# Fitting a nanobody to an SRPBCC family protein

An arginine on a loop of the target, an SRPBCC family protein, offers a binder both a positive charge and hydrogen-bond donors. What this document describes, structures and binding effects alike, is predicted by computer rather than measured.

Target: MGDYRQSITVGVPPALLFSYLADVHNLPKYMPRLTSAEPSGGDKVDVTARIDPEDAPEQDVAGEAWIKVVEDGKSLEWGAAGPHDYHGKLHIGPGDTERNATLVVELHTERTEGDQVDRGLQETLSGIKQAAESR

Starting nanobody: DVQLVESGGGVVQPGGSLRLSCVASGYTFMIPLMGWYRQAPGKEREKVAHIYRDGRTYYADSAKGRFTISRDESKNTVYLQMNSLRPEDTAAYYCRAALFSSTDDYWGQGTLVTVSS

The predicted pose of the binder on its target:
């Protein structure tokens, strides 16, 4: 059981980073297993994923996620639907200049998965940084 | 970390049966895919079977008709029922769990299956 928090500096202004993350079509650009993401009404997002790309040619798995703007321009929440929901919070703030943003992820999990969770969060933040800076 | 603990391996004669179990612990989320792989001495690790959280299954040709994969969603447990075992099935059998948000899979330590006359 624990709370996890990681942060990274992203070389785009906070407003642009927020708009990038709020657009669910960008999810596959920084979530490696996702093959598609489409809004499906309200906060809901229909996703597909390829778990095993070399061995499962038509084996994409459908899932349902959600993303919600908590504070416009500043924070988002995201998660998966289901009885074992997994969710996180994204906070976007100023960097050291108006050209940079600070991106913070917070995650709560019911299990003791410390090292893997921290490593996964850092990989996700790095993926977001790379995708947003390359847009 | 997700920890995967396999059990149920052992020594059987050709034509025998074994049931392998794998319990995933340290994780409350539904695991999108769990499966079984095996590695015989001197060979590459190969897929035997996998099962998605929605119940769809896949079997390697060598397992079809003889092996059955199943999962108990309430316990994050996957099973491999192995019937009509052959000497060629002798290998270390490994459990795999794969998640949506990770490119790294979780693997168990393996359980040894020996089929000999």
């Amino acid at each position: 059981m624990g709370d996890y928090r990681q942060s990274i500096t992203v070389g785009v202004p906070p407003a642009l980073l927020f708009s990038y993350l709020a657009d669910v079509h960008n999810l596959p650009k920084y979530m490696p297993r996702l093959t598609s993401a489409e809004p499906s009404g309200g906060d809901k997002v229909d996703v597909t994923a390829r778990i095993d790309p070399e061995d499962a040619p038509e084996q994409d798995v459908a899932g349902e996620a959600w993303i919600k703007v908590v504070e416009d321009g500043k924070s988002l929440e995201w998660g998966a639907a289901g009885p074992h929901d997994y969710h996180g919070k994204l906070h976007i703030g100023p960097g050291d200049t108006e050209r940079n943003a600070t991106l913070v992820v917070e995650l709560h999990t019911e299990r003791t998965e410390g090292d893997q969770v921290d490593r996964g969060l850092q990989e996700t933040l790095s993926g977001i940084k790379q995708a947003a800076e390359s847009r | 970390d997700v920890q995967l603990v396999e059990s149920g391996g052992g020594v059987v004669q050709p034509g025998g049966s074994l049931r392998l179990s794998c319990v995933a612990s340290g994780y409350t989320f539904m695991i999108p895919l769990m499966g079984w792989y095996r590695q015989a001495p001197g060979k590459e690790r190969e897929k035997v079977a996998h099962i998605y959280r929605d119940g769809r299954t896949y079997y390697a040709d060598s397992a079809k008709g003889r092996f059955t994969i199943s999962r108990d969603e309430s316990k994050n447990t996957v099973y491999l029922q192995m019937n009509s075992l052959r000497p060629e099935d002798t290998a270390a059998y490994y459990c795999r769990a794969a998640l949506f948000s990770s490119t790294d899979d979780y693997w168990g330590q393996g359980t040894l299956v020996t089929v000999s006359s």

Numbering is sequential along each chain, not by an antibody scheme. Residues belong to the nanobody unless marked as the target's.

The arginine is target Arg33. Initially, CDR3 meets it through an Asp105 salt bridge and the Leu99 backbone, while Arg96 pairs with target Asp52. CDR1 touches target Ile51, and CDR2 lies against target Gln59 to Val61. The starting design is the first lead.

## Mutant 1

What follows from glycine 26 to threonine (CDR1), tyrosine 52 to phenylalanine (CDR2) and aspartate 105 to glutamate (CDR3)?

Prediction: The mutant is predicted to bind far worse, and the lead stays. No reliable pose emerges. Tyr52 loses its hydroxyl where it hydrogen-bonded to target Gln59, the salt-bridging side chain at 105 lengthens, and flexible Gly26 gains bulk. Their effects cannot be separated.

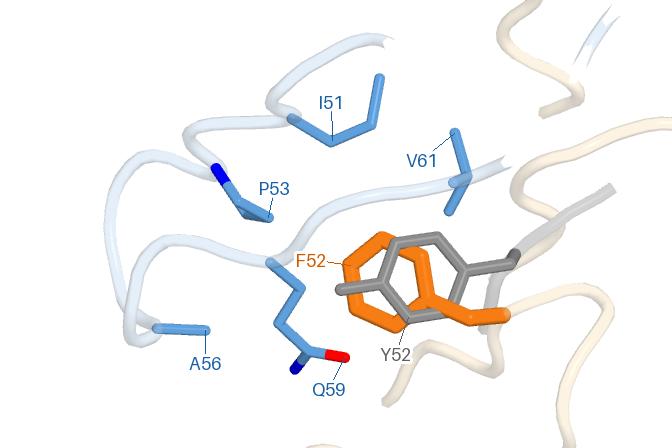
Tyrosine 52 to phenylalanine near target Gln59 and Val61, with the old side chain gray, the new orange and target residues blue. The close-ups each come from a single predicted structure, whose polar contacts are dashed; only those that persist from model to model count as bonds in the text.

## Mutant 2

How does arginine 56 to lysine, in CDR2, fare?

Prediction: It is predicted to weaken binding and is dropped. Arg56 hydrogen-bonds to the backbone of target Asp60. Shorter lysine may not reproduce that bond, though the mutant's placement is too uncertain to tell.

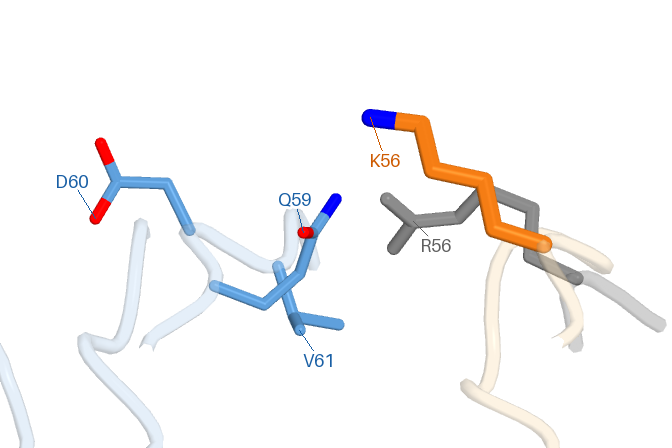
Arginine 56 to lysine beside target Gln59, Asp60 and Val61.

## Mutant 3

What about proline 32 to valine, arginine 53 to phenylalanine and serine 101 to threonine, one in each CDR?

Prediction: This mutant is predicted to bind better and becomes the current lead. Glancing contacts turn into packing: Val32 against target Ile51, Phe53 against target Val61 and Gly63, and Thr101 against target Met31. The pose shifts, breaking the Arg56 bond and settling Tyr27 on target helix residues Val117, Gly120 and Leu121. Added nonpolar contact probably helps, but no single substitution can be credited.

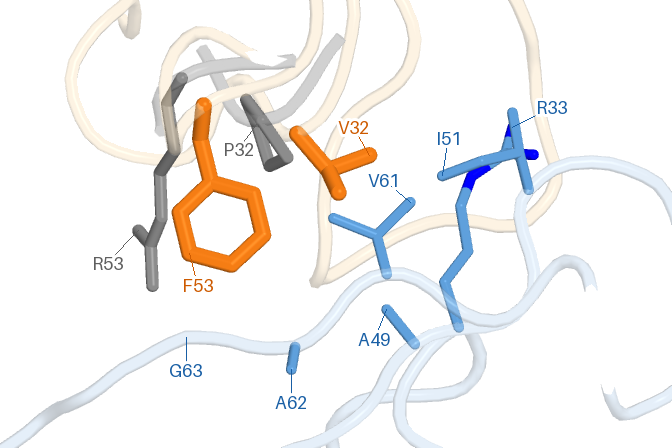
Arginine 53 to phenylalanine and proline 32 to valine near target Ile51, Val61 and Gly63, with the old binder laid onto the new pose.

## Mutant 4

What does aspartate 105 to threonine do in CDR3?

Prediction: The substitution is computed to be unfavorable and is not kept. Neutral threonine removes a like-charge encounter with target Asp52 but gives up the salt bridge to target Arg33. Met30 also leaves target Trp78. New contacts elsewhere apparently cannot compensate.

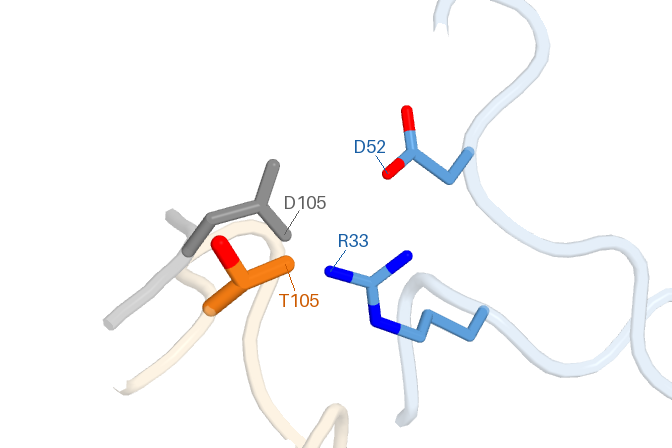
Aspartate 105 to threonine near target Arg33 and Asp52.

## Mutant 5

What comes of phenylalanine 53 to leucine and arginine 56 to glutamine in CDR2, with arginine 96 to lysine in CDR3?

Prediction: The combination is inferior by the score, so the lead holds. Gln56 trades packing on target Val61 for a hydrogen bond to target Gln59. Leu53 only grazes target Val61 and Gly63, Lys96 fails to keep the salt bridge to target Asp52, and Ala98 and Asp104 let go of target Arg33. Any of these losses could contribute.

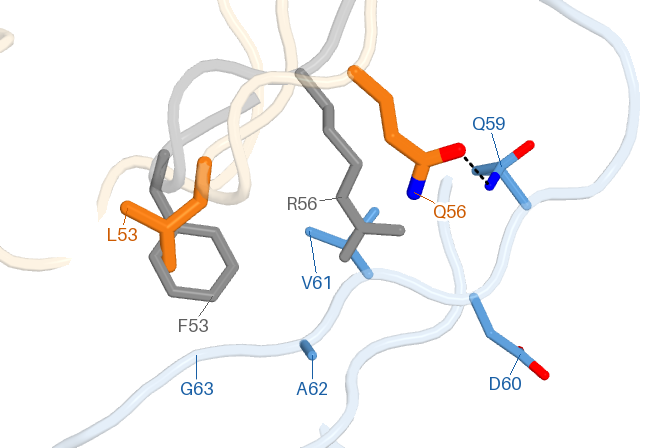
Phenylalanine 53 to leucine and arginine 56 to glutamine along target Gln59 to Gly63.

## Mutant 6

How does leucine 33 to methionine, at the end of CDR1, compare?

Prediction: Methionine is predicted to strengthen binding and is carried forward. Both side chains rest on target Ile51, and Phe53 loses touch with target Val61, so the contacts do not explain the gain. A flexible, unbranched chain may simply fit more easily.

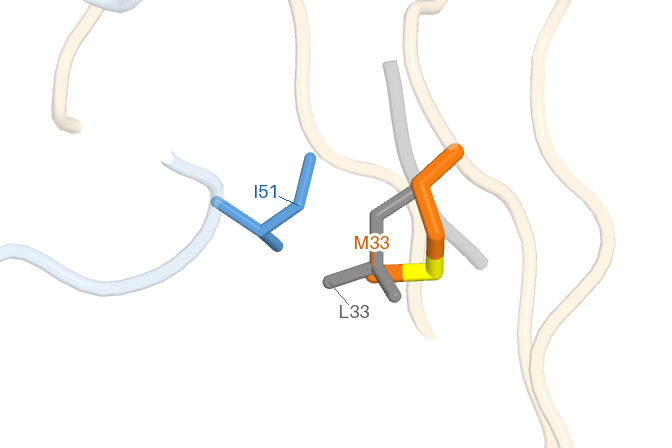
Leucine 33 to methionine beside target Ile51.

## Mutant 7

What happens with threonine 101 to valine in CDR3?

Prediction: Valine is predicted to bind worse, and threonine stays. The two are similar in shape and both lie against target Met31. The hydroxyl may suit these surroundings better than a methyl, but no lost contact shows why.

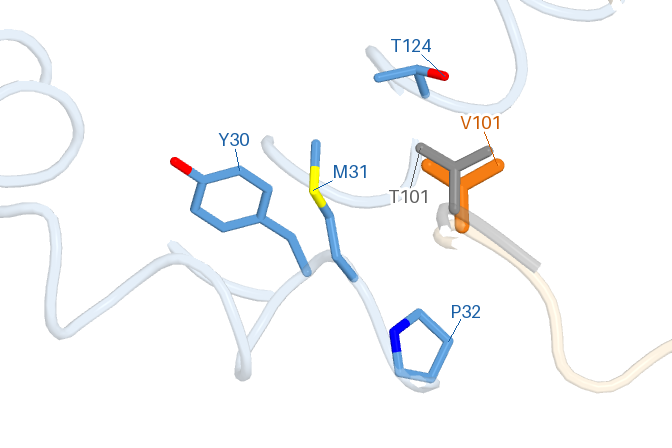
Threonine 101 to valine near target Met31, Pro32 and Thr124.

## Mutant 8

What results from valine 32 to alanine, phenylalanine 53 to arginine and threonine 101 to serine, across the three CDRs?

Prediction: Together they are predicted to weaken binding and are discarded. The pose moves, and Ala32 meets target Val61 instead of Ile51. Arg53 no longer covers target Gly63, Ser101 merely brushes target Met31, and the backbones of Thr103 and Asp104 release target Arg33. This largely undoes mutant 3, supporting its substitutions as a group.

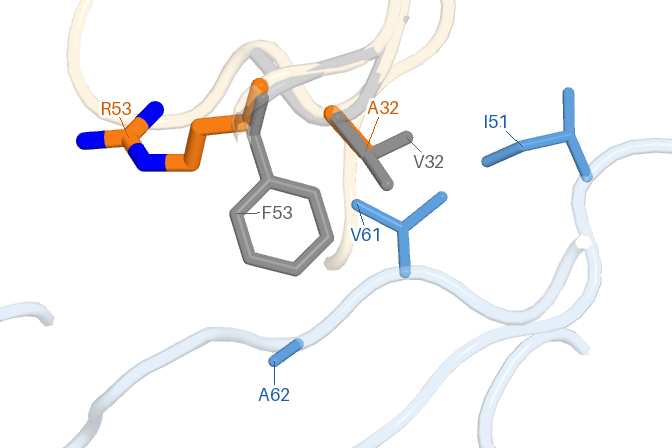
Phenylalanine 53 to arginine and valine 32 to alanine near target Ile51, Val61 and Ala62, with the old binder laid onto the new pose.

## Mutant 9

What is the effect of threonine 103 to proline in CDR3?

Prediction: Predicted binding is about the same, and the lead is retained. Proline preserves both the packing against target Pro32 and the backbone bond to target Arg33. That bond presumably uses the carbonyl oxygen, which proline still has.

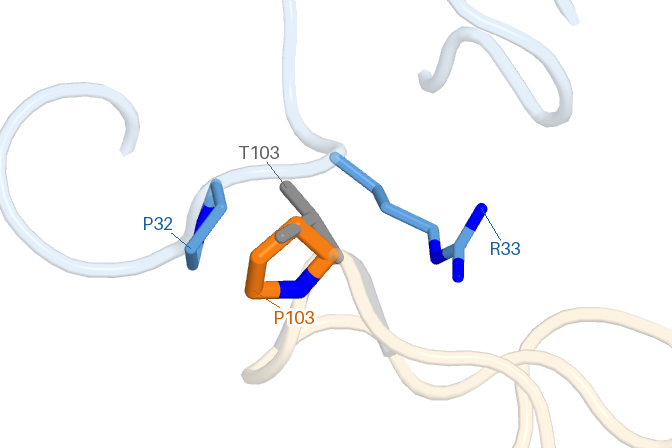
Threonine 103 to proline beside target Pro32 and Arg33.

## Mutant 10

How does tyrosine 52 to phenylalanine fare alone in CDR2?

Prediction: It is roughly level by the score and is not adopted. Either ring sits against target Ile51 and Val61. Tyr52 no longer hydrogen-bonds to target Gln59 in this pose, so its hydroxyl seems dispensable.

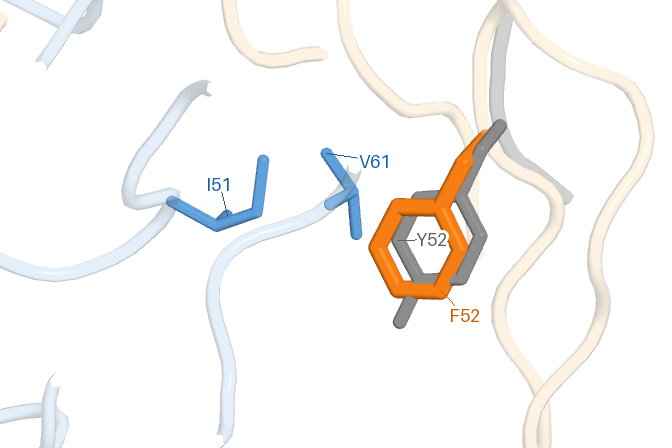
Tyrosine 52 to phenylalanine against target Ile51 and Val61.

## Mutant 11

What does aspartate 104 to alanine change in CDR3?

Prediction: The substitution is computed to be about neutral, leaving the lead in place. Position 104 bonds to target Arg33 through its backbone, which alanine can do too. Unlike that of Asp105, its charge appears to add little.

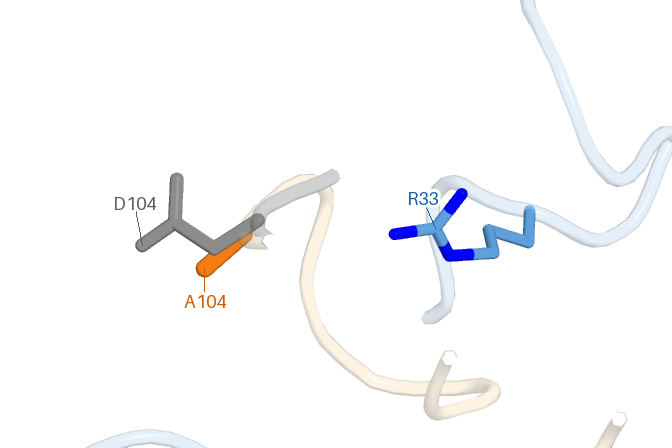
Aspartate 104 to alanine beside target Arg33.

## Mutant 12

And tyrosine 52 to arginine, in CDR2?

Prediction: Arginine is predicted to bind far worse and is rejected. The model finds no dependable pose. Target Ile51 and Val61 accept either aromatic ring but probably make a poor home for a flexible, charged chain.

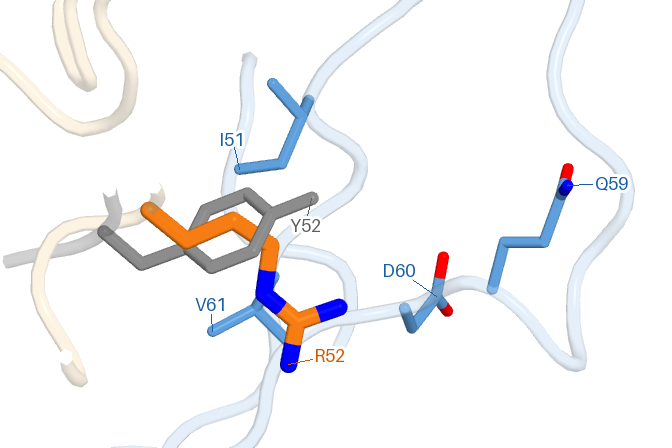
Tyrosine 52 to arginine near target Ile51, Gln59 and Val61.

## Mutant 13

What follows from phenylalanine 53 to asparagine in CDR2?

Prediction: This is computed to be highly unfavorable, and Phe53 stays. The ring lies over target Gly63, where the absence of a side chain leaves room, whereas small, polar asparagine makes no lasting contact. Tyr52, Thr103 and Asp104 also lose contacts with the target, suggesting that the ring steadies the wider interface.

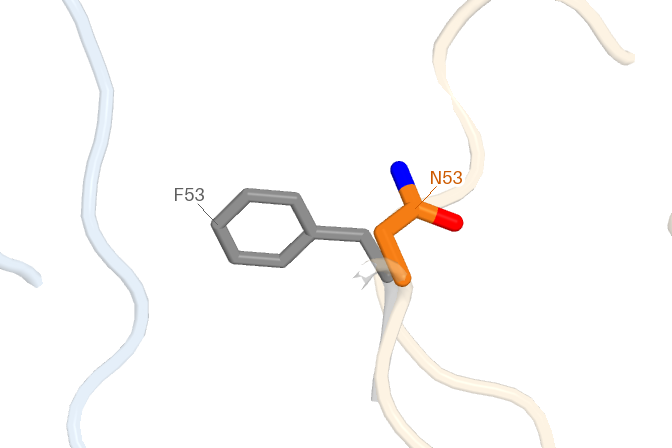
Phenylalanine 53 to asparagine, with the old binder laid onto the new pose and no target residue close enough to draw.

## Mutant 14

What about glycine 26 to aspartate in CDR1, with arginine 96 to lysine and alanine 98 to serine in CDR3?

Prediction: The mutant is far inferior by the score and is set aside. It cannot be placed with confidence. In the lead, Gly26 skims target Gln116 and Val117, Arg96 pairs with target Asp52, and Ala98 touches target Arg33. Added charge, shorter reach or added polarity could each be responsible.

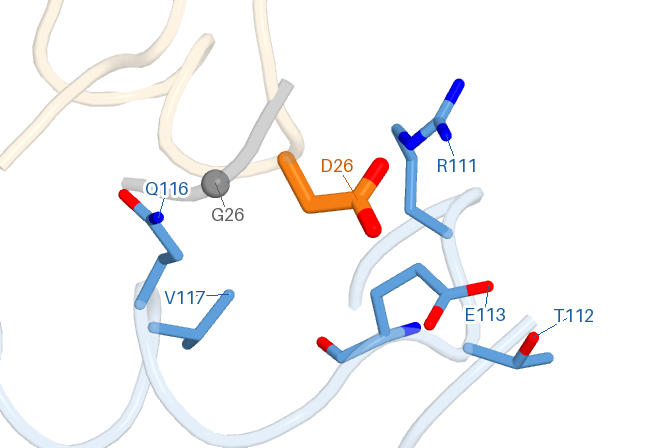
Glycine 26 to aspartate near target Glu113, Gln116 and Val117, with the mutant laid onto the earlier pose.

## Mutant 15

How do arginine 56 to lysine and threonine 57 to isoleucine in CDR2 combine with threonine 103 to proline in CDR3?

Prediction: Little change in binding is predicted, so the lead stands. Lys56 drops a hydrogen bond to the backbone of target Ala62, position 57 stays clear of the target, and Pro103 keeps threonine's contacts. Lysine seems more tolerable than in mutant 2, perhaps because the pose has changed.

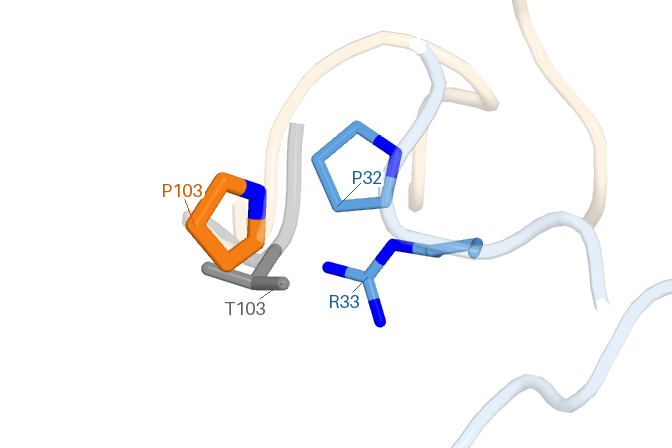
Threonine 103 to proline next to target Pro32 and Arg33.

## Mutant 16

What does aspartate 54 to asparagine do in CDR2?

Prediction: Asparagine is superior by the score and enters the current lead. Asp54 only skirts target Ala62, Gly63 and Pro83, while Asn54 hydrogen-bonds to the Ala62 backbone. An amide can donate a bond that a carboxylate cannot, which plausibly explains the gain.

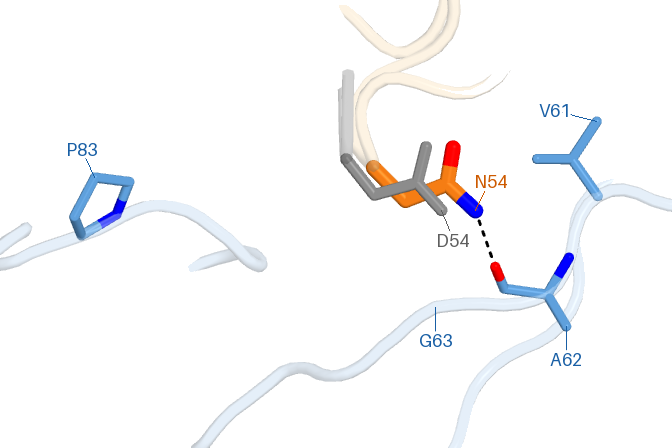
Aspartate 54 to asparagine near target Ala62, Gly63 and Pro83.

## Mutant 17

What comes of tyrosine 52 to phenylalanine and asparagine 54 to aspartate in CDR2, with threonine 101 to serine in CDR3?

Prediction: The mutant is predicted to bind worse and is not kept. Phe52 maintains the ring's contacts, but Asp54 touches target Ala62 without a hydrogen bond, and Ser101 hardly reaches target Met31. Mutants 10 and 16 implicate position 54 more than 52; serine's share is unknown.

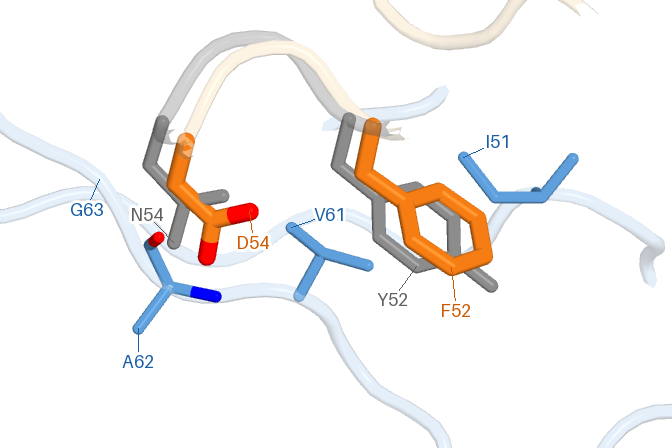
Tyrosine 52 to phenylalanine and asparagine 54 to aspartate near target Ile51, Val61 and Ala62.

## Mutant 18

How does threonine 101 to leucine fare in CDR3?

Prediction: Leucine is predicted to weaken binding greatly, and threonine remains. It keeps contact with target Met31 and adds target Thr124, so lost packing is not the explanation. Taken with valine, this suggests that the position prefers a compact side chain with a hydroxyl.

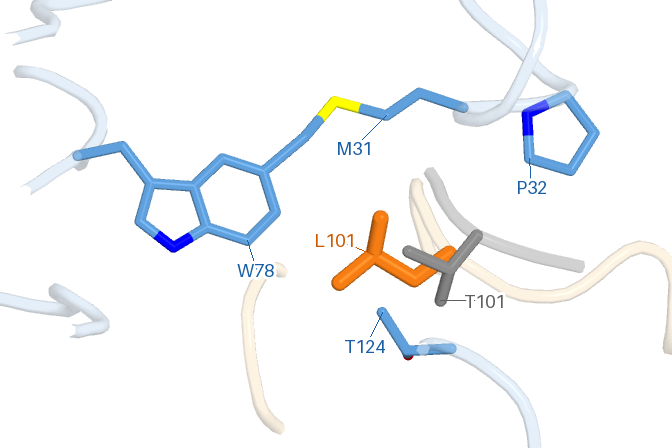
Threonine 101 to leucine among target Met31, Trp78 and Thr124.

## What this target wants

Mutant 16 is the best design overall, predicted to bind far better than the start, with moderate confidence in its interface. It carries Val32, Met33, Phe53, Asn54 and Thr101.

Final nanobody: DVQLVESGGGVVQPGGSLRLSCVASGYTFMIVMMGWYRQAPGKEREKVAHIYFNGRTYYADSAKGRFTISRDESKNTVYLQMNSLRPEDTAAYYCRAALFTSTDDYWGQGTLVTVSS

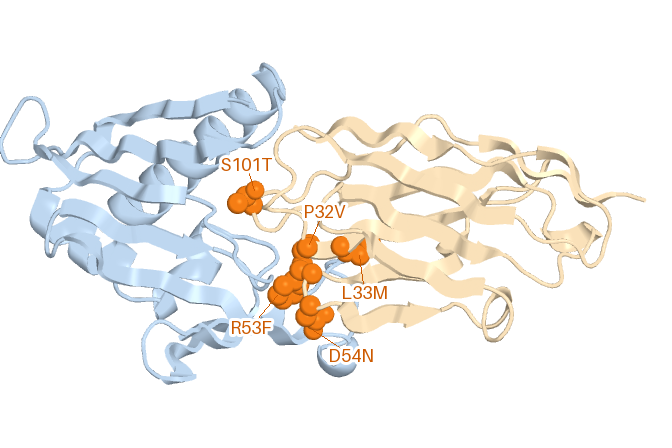
The final complex, target pale blue and binder pale orange, with side chains that differ from the start as orange spheres.

The predictions favor a CDR3 that surrounds target Arg33 with backbone hydrogen bonds and an Asp105 salt bridge, while Arg96 pairs with target Asp52. Threonine suits position 101 beside target Met31, and positions 103 and 104 tolerate proline and alanine, respectively.

In CDR2, they favor an aromatic ring at 52 against target Ile51 and Val61, phenylalanine at 53 over target Gly63, and asparagine at 54 for the target Ala62 backbone. In CDR1, nonpolar Val32 and Met33 cover target Ile51. Tyr27 on the target helix, and Phe29 and Met30 on target Trp78, also contribute contacts but are never varied.

The predictions argue against arginine at 52, a small polar residue at 53, valine or leucine at 101, and removing the charge at 105.